# Fitting a nanobody to the PAZ domain of rice argonaute PNH1

The site on the PAZ domain of rice argonaute PNH1 poses a problem of mixed chemistry. Methionines and aromatic rings lie among arginines, lysines and exposed backbone, so a binder must cover greasy surfaces while leaving polar groups with partners or access to water. All structures and binding outcomes here are computed, and none has been tested experimentally.

Target sequence: PVIEFVAQILGKDVISRPLSDANRIKIKKALRGVKVEVTHRGNVRRKYRISGLTTQPTHELIFPIDDQMNMKSVVEYFKEMYGFTIQHPHLPCLQVGNQKKANYLPMEACKIVE

Starting nanobody: QVQLQESGGGLVQPGGSLRLSCAASGSIDSRYILGWYRQAPGKQRELVAAIRSSGTTKYADSVKGRFTISRDNAKNTVYLQMNSLKPEDTAVYYCTAIEYEDLTFYWGQGTQVTVSS

This is the structural model for those sequences.
Amino acid sequence: PVIEFVAQILGKDVISRPLSDANRIKIKKALRGVKVEVTHRGNVRRKYRISGLTTQPTHELIFPIDDQMNMKSVVEYFKEMYGFTIQHPHLPCLQVGNQKKANYLPMEACKIVE
Amino acid sequence: QVQLQESGGGLVQPGGSLRLSCAASGSIDSRYILGWYRQAPGKQRELVAAIRSSGTTKYADSVKGRFTISRDNAKNTVYLQMNSLKPEDTAVYYCTAIEYEDLTFYWGQGTQVTVSS
Repeated sequence: PVIEFVAQILGKDVISRPLSDANRIKIKKALRGVKVEVTHRGNVRRKYRISGLTTQPTHELIFPIDDQMNMKSVVEYFKEMYGFTIQHPHLPCLQVGNQKKANYLPMEACKIVE
Repeated sequence: QVQLQESGGGLVQPGGSLRLSCAASGSIDSRYILGWYRQAPGKQRELVAAIRSSGTTKYADSVKGRFTISRDNAKNTVYLQMNSLKPEDTAVYYCTAIEYEDLTFYWGQGTQVTVSS
């Protein structure tokens, strides 16, 4: 799992709180290009290649994505869409894709493959 | 694949107006949310306005009453009418198409809007 990989690099106590910019950059470099698959969609196991990390924590990454165009965070989106409760909302999301097509995935929803 | 092409940016004096356009190509259907984000130097990309095919809209508080988003579903084109422009509106404006089912964001190349005397 991506979260365990990050914990090995930074320490379990460090990932329990917001990351410093230095630690975010360190993890961004360690994860760039790594292939992951999603684990939050049951039998749907899409694979992605990590291109970066968001600067915002997962609970602050908000979008106008409900039917009434209210702003929802990635935390709320995962709970409503997948029943997936984010345990580390203070950590950044994985950014996957490229500058023209992007997805934002919580680290705890992904595992490293290969 | 979806591609987005913005146009209409430029330099304008405070109090002026600009109209941005964004043409979406590829297979876009009614599930996509179209919109505009902007990014000033050294700042995070932030929502400006978004619109569903139903016509339901969302605006950032900083632009309410001054900006109007609209879309032409037949042309897959979204527009942003920007009135009463202020220096703080200076940014690169990016068109986006958001696929809600997968939380996938498609982004344009951006168009510069500069509000300066």

Residues are numbered sequentially along each chain, without an antibody numbering scheme. The nanobody's CDR3 runs along the target strand containing A102 and N103 and reaches the helix bearing Y77. Its CDR2 and framework cover the target's P64, M69 and M71. Each mutant is built on, and compared with, the best design so far, called the incumbent.

## Y106->V

This CDR3 mutant is predicted to bind worse. The tyrosine lies against the target's K101, whereas valine only grazes K100 and K101. Binder Y100 also loses its packing with target I65 and Y77. A ring probably covers the lysine's hydrocarbon stem better than a short branch can.

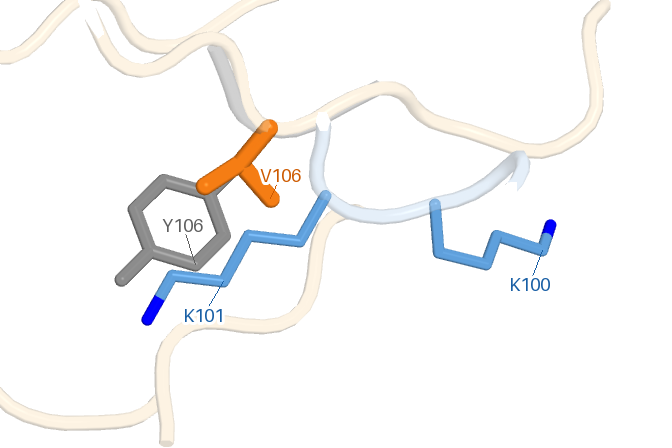
Y106->V beside target K100 and K101, with the old side chain gray, the new one orange and target residues blue. These views use one predicted model apiece and draw its polar contacts as dashes; some don't hold up in repeat predictions, and the text doesn't count them.

## L103->Y

The mutation is expected to hurt badly. This CDR3 leucine nestles against the target's I65 and Y77, and with tyrosine the model cannot place the binder reliably. A longer, rigid side chain ending in a hydroxyl may not fit this hydrophobic spot.

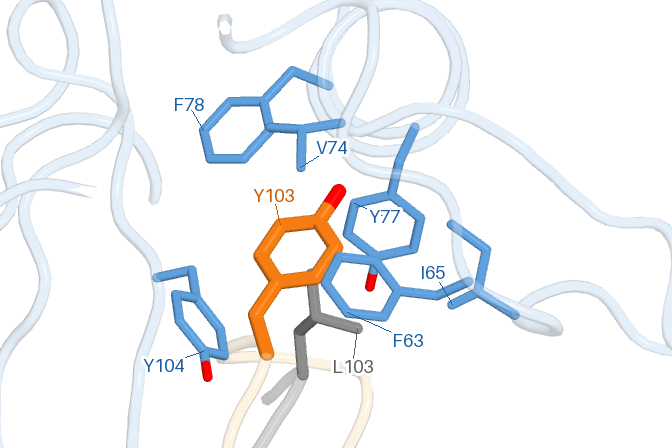
L103->Y among target F63, I65, Y77 and Y104.

## F105->W

Predicted binding is worse, and the mutant's position on the target is uncertain. The CDR3 phenylalanine contacts target F63 and Y104 while its backbone hydrogen-bonds to that of target A102. Tryptophan keeps the aromatic character, but its bulk may disturb this arrangement.

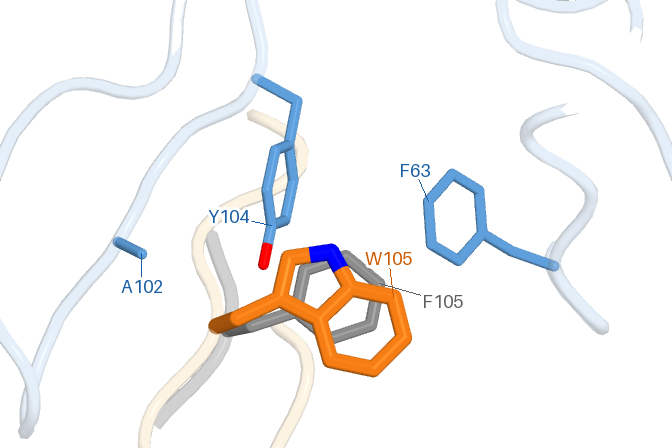
F105->W with target F63, A102 and Y104.

## F105->R

With arginine here, the nanobody is predicted to bind much worse, and no dependable binding geometry emerges. A flexible, charged side chain is presumably a poor substitute for a ring beside the target's F63 and Y104.

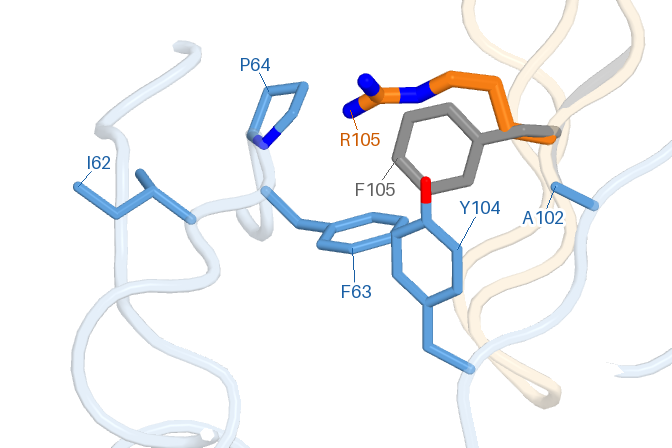
R in place of binder F105, near target F63, P64 and Y104.

## T57->A

This CDR2 mutation is expected to help, and the mutant becomes the incumbent. Threonine and alanine both merely brush the target's M69, while framework Q44 loses its packing with target Q56. These contacts do not explain the gain.

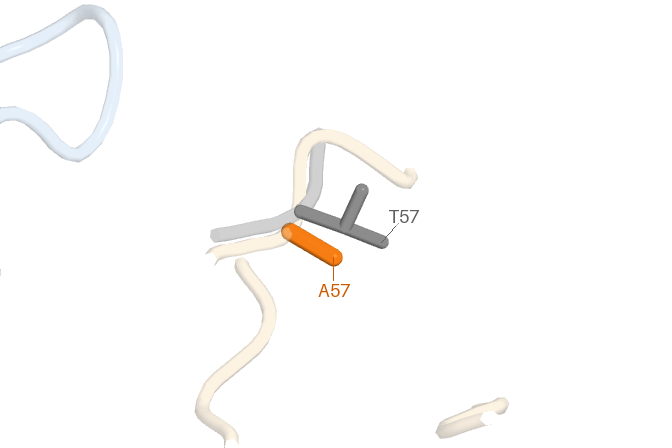
T57->A, with no target residue close enough to be drawn.

## D102->W

The mutant is predicted to bind better, so W102 joins A57 in the incumbent. The CDR3 aspartate forms salt bridges with target R41 and R46. Tryptophan instead rests against both arginines and V44, keeping the backbone hydrogen bond to target N103, and the backbone of binder E101 gains one to R41.

Exposed salt bridges can be worth little, because both charges must give up water to form them. Covering the arginines with a broad ring may be the better trade.

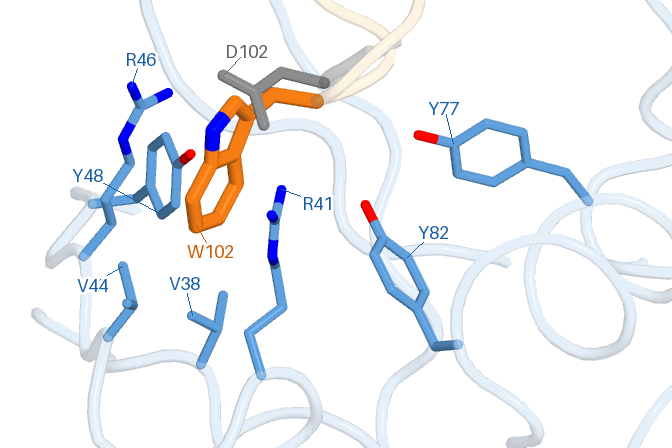
D102->W near target R41, V44 and R46.

## K58->M

Predicted binding is essentially unchanged, and the incumbent keeps its lysine. This CDR2 residue lies across target P64, M69 and M71. Methionine retains the P64 and M69 contacts but misses M71, and binder T56 loses touch with target Q68. The position seems to need a long hydrocarbon stem more than a charge.

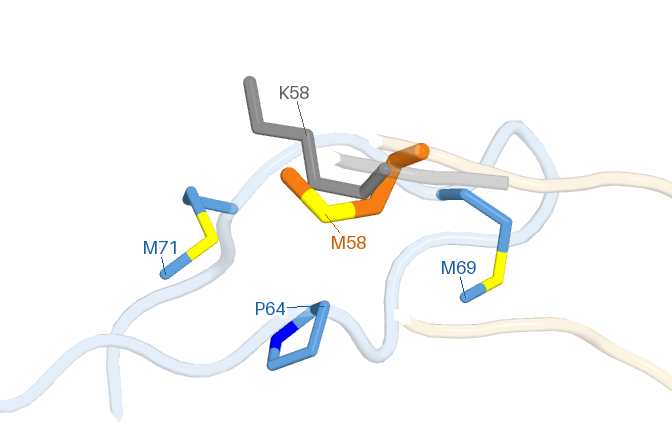
K58->M against target P64, M69 and M71.

## Y106->G

Glycine is expected to hurt severely, and the model settles on no trustworthy placement. The mutation removes the ring that covers target K101 and may also loosen the CDR3 backbone. The larger loss than with valine fits a need for side-chain bulk here.

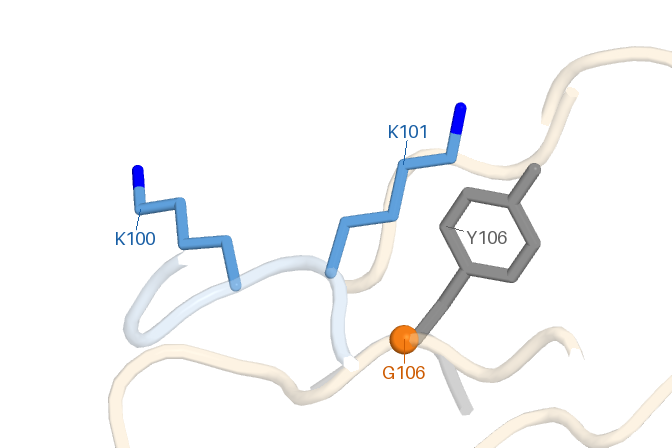
Y106->G laid onto the earlier design's pose, beside target K100 and K101.

## W102->I

This mutant is predicted to bind far worse. Isoleucine gives up tryptophan's packing with target R41, V44 and R46, though its backbone hydrogen-bonds to target Y77 and N103. Hydrogen bonds also disappear from binder Y100 to target K72, E101 to R41, and L103 to N103. Hydrophobicity alone appears insufficient, and branching next to the backbone may unsettle the loop.

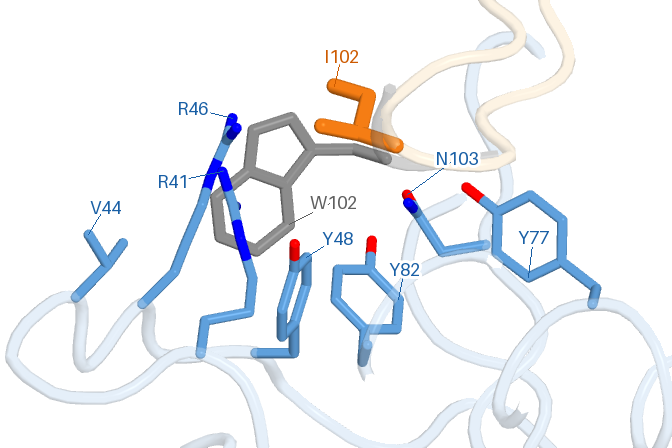
W102->I with target R41, V44, R46 and N103.

## W102->Q

Glutamine, too, is expected to hurt, though less than isoleucine. It hydrogen-bonds to target R41 and R46 and still leans on R41, but the packing with V44 and R46 goes, as does the bond from binder E101's backbone to R41. The new polar contacts apparently do not repay those losses.

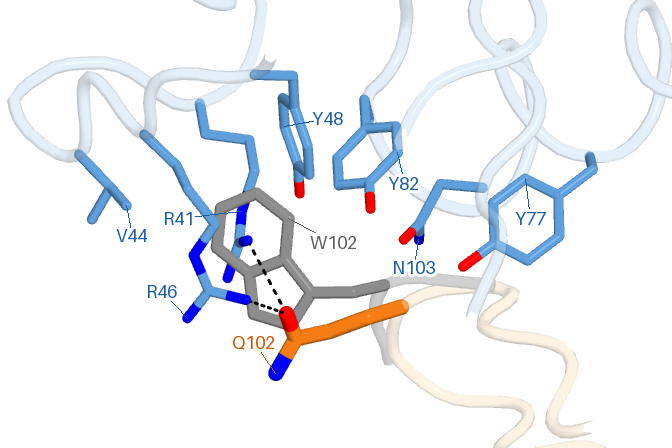
W102->Q facing target R41, V44 and R46.

## W102->P

The proline mutant is predicted to bind better and takes over as the incumbent. Of tryptophan's partners it keeps only target R41, and the backbone bond to target N103 is gone. Meanwhile, binder E101 trades its backbone bonds to target R41, Y77 and Y82 for side-chain packing and a hydrogen bond with Y82.

Since proline itself touches less of the target, the gain plausibly comes from loop shape. Its ring restricts the backbone and may hold E101 in a more useful position.

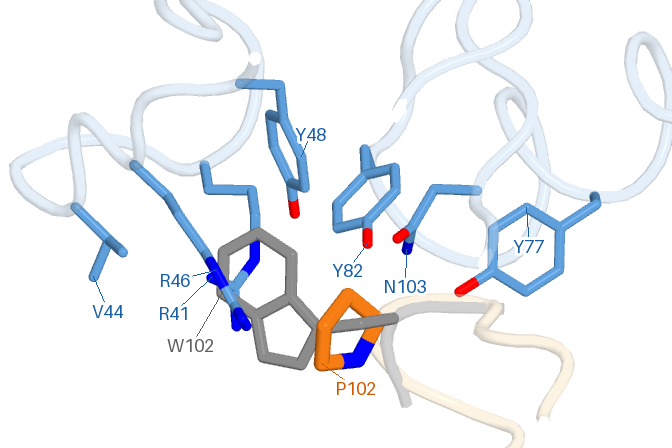
W102->P near target R41, Y77, Y82 and N103.

## F105->W

On the incumbent carrying A57 and P102, this mutation is expected to hurt greatly. This time tryptophan is modelled with the same contacts as phenylalanine, to target F63, Y104 and the A102 backbone. Elsewhere, binder R52 gains contact with target D67, and binder Y100 loses its hydrogen bond to target K72. So small a change hardly accounts for the drop, but tryptophan has now fared worse on both backgrounds.

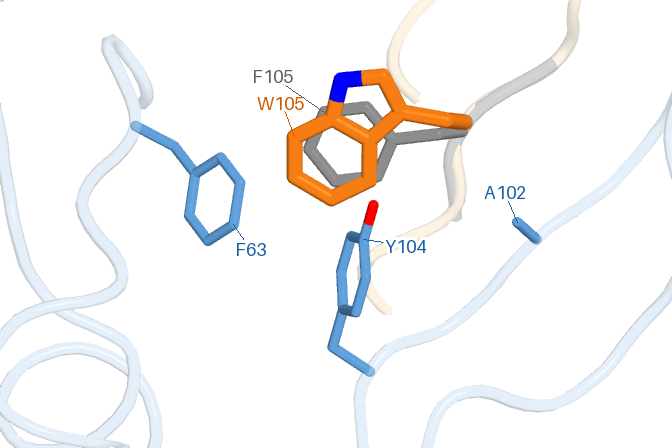
F105->W alongside target F63, A102 and Y104.

## P102->Y

Tyrosine is predicted to bind worse than proline. It lies against target R41 and R46, hydrogen-bonds to R41 and restores the backbone bond to target N103. However, binder E101 returns to backbone bonds with target Y77 and Y82 and loses its side-chain hold on Y82. This supports the idea that residue 102 matters partly through how it positions its neighbor.

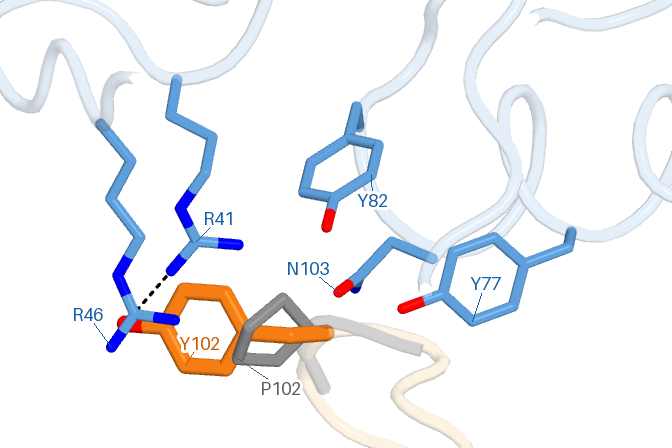
P102->Y with target R41, R46, Y82 and N103.

## T104->L

This CDR3 mutation is expected to hurt. Both side chains touch target K101 and N103, but only threonine can hydrogen-bond to N103. Binder L103 also loses its backbone bond to that asparagine, and binder T56 its contact with target Q68. The small hydroxyl-bearing residue probably helps align the loop with the strand.

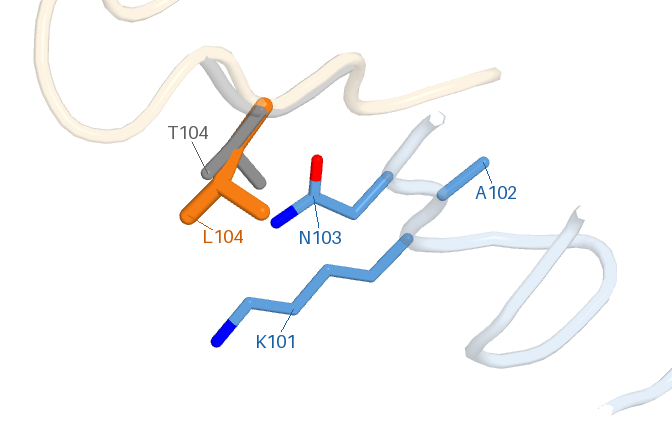
T104->L next to target K101, A102 and N103.

## I98->D

Predicted binding is far worse, with no convincing model of the complex. This CDR3 isoleucine only skims target I65, so lost contact is an unlikely explanation on its own. Aspartate may put a charge in nonpolar surroundings or remove support for the loop.

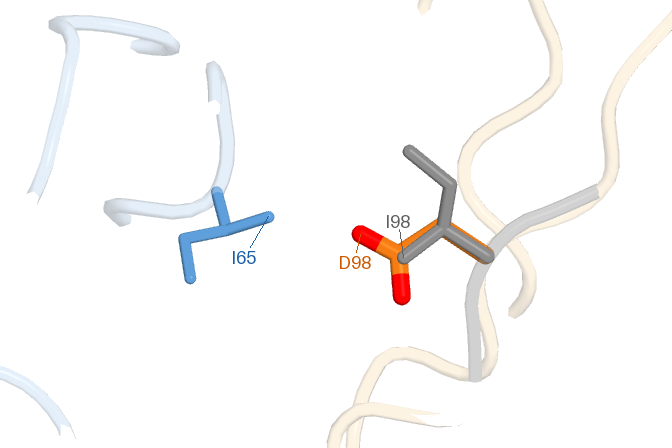
I98->D laid onto the earlier design's pose, near target I65.

## L103->V

The valine mutant is predicted to bind much worse and cannot be positioned with confidence. Leucine contacts target I65 and Y77, with backbone hydrogen bonds to Y77 and N103. Valine is shorter and branches closer to the backbone. Taken with the tyrosine result, this suggests a pocket that selects for leucine's shape.

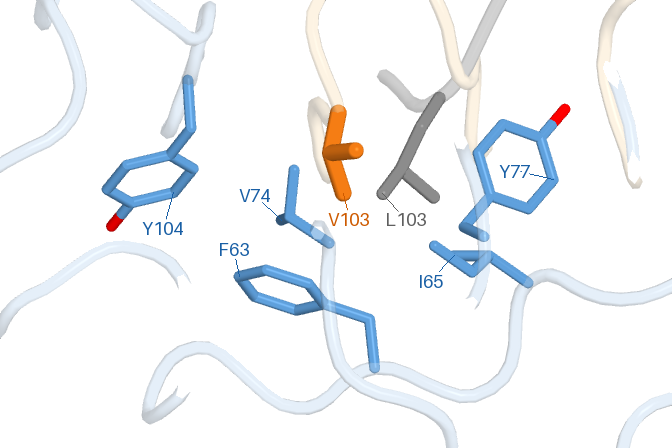
L103->V among target F63, I65, V74 and Y77.

## The final design

The best design is T57->A + D102->P, the latter reached by way of tryptophan. It is predicted to bind far better than the starting nanobody, and its interface is modelled with confidence.

Final sequence: QVQLQESGGGLVQPGGSLRLSCAASGSIDSRYILGWYRQAPGKQRELVAAIRSSGTAKYADSVKGRFTISRDNAKNTVYLQMNSLKPEDTAVYYCTAIEYEPLTFYWGQGTQVTVSS

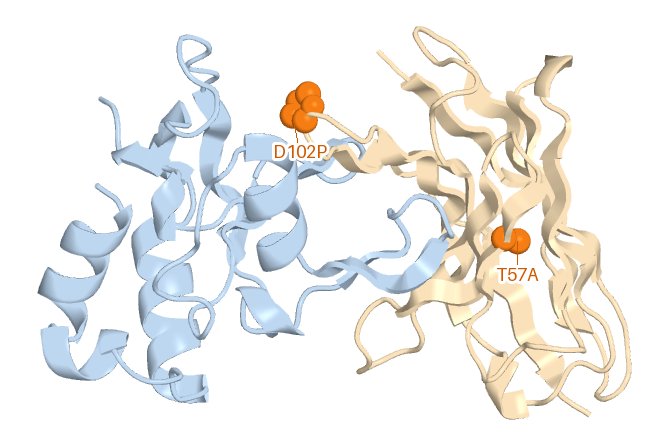
The final complex, with the target pale blue, the binder pale orange and the side chains that differ from the start as orange spheres.

## What this target wants

The predictions favor a closely fitted CDR3: leucine at 103 against target I65 and Y77, threonine at 104 bonding to target N103, phenylalanine at 105 against target F63 and Y104, and tyrosine at 106 over target K101. Binder Y100 and W107 add contacts on either side, though neither was varied.

At binder position 102, proline does best of the residues tried, with neighboring E101 reaching target Y82 and forming a salt bridge with target R41. In CDR2, alanine is preferred to threonine at 57, while either lysine or methionine at 58 can cover target P64 and M69.

The predictions argue against resizing 103, enlarging or charging 105, shrinking 106, and placing leucine at 104, isoleucine at 102 or aspartate at 98. Overall, they favor fit and loop shape over extra bulk or a nominal match of charges.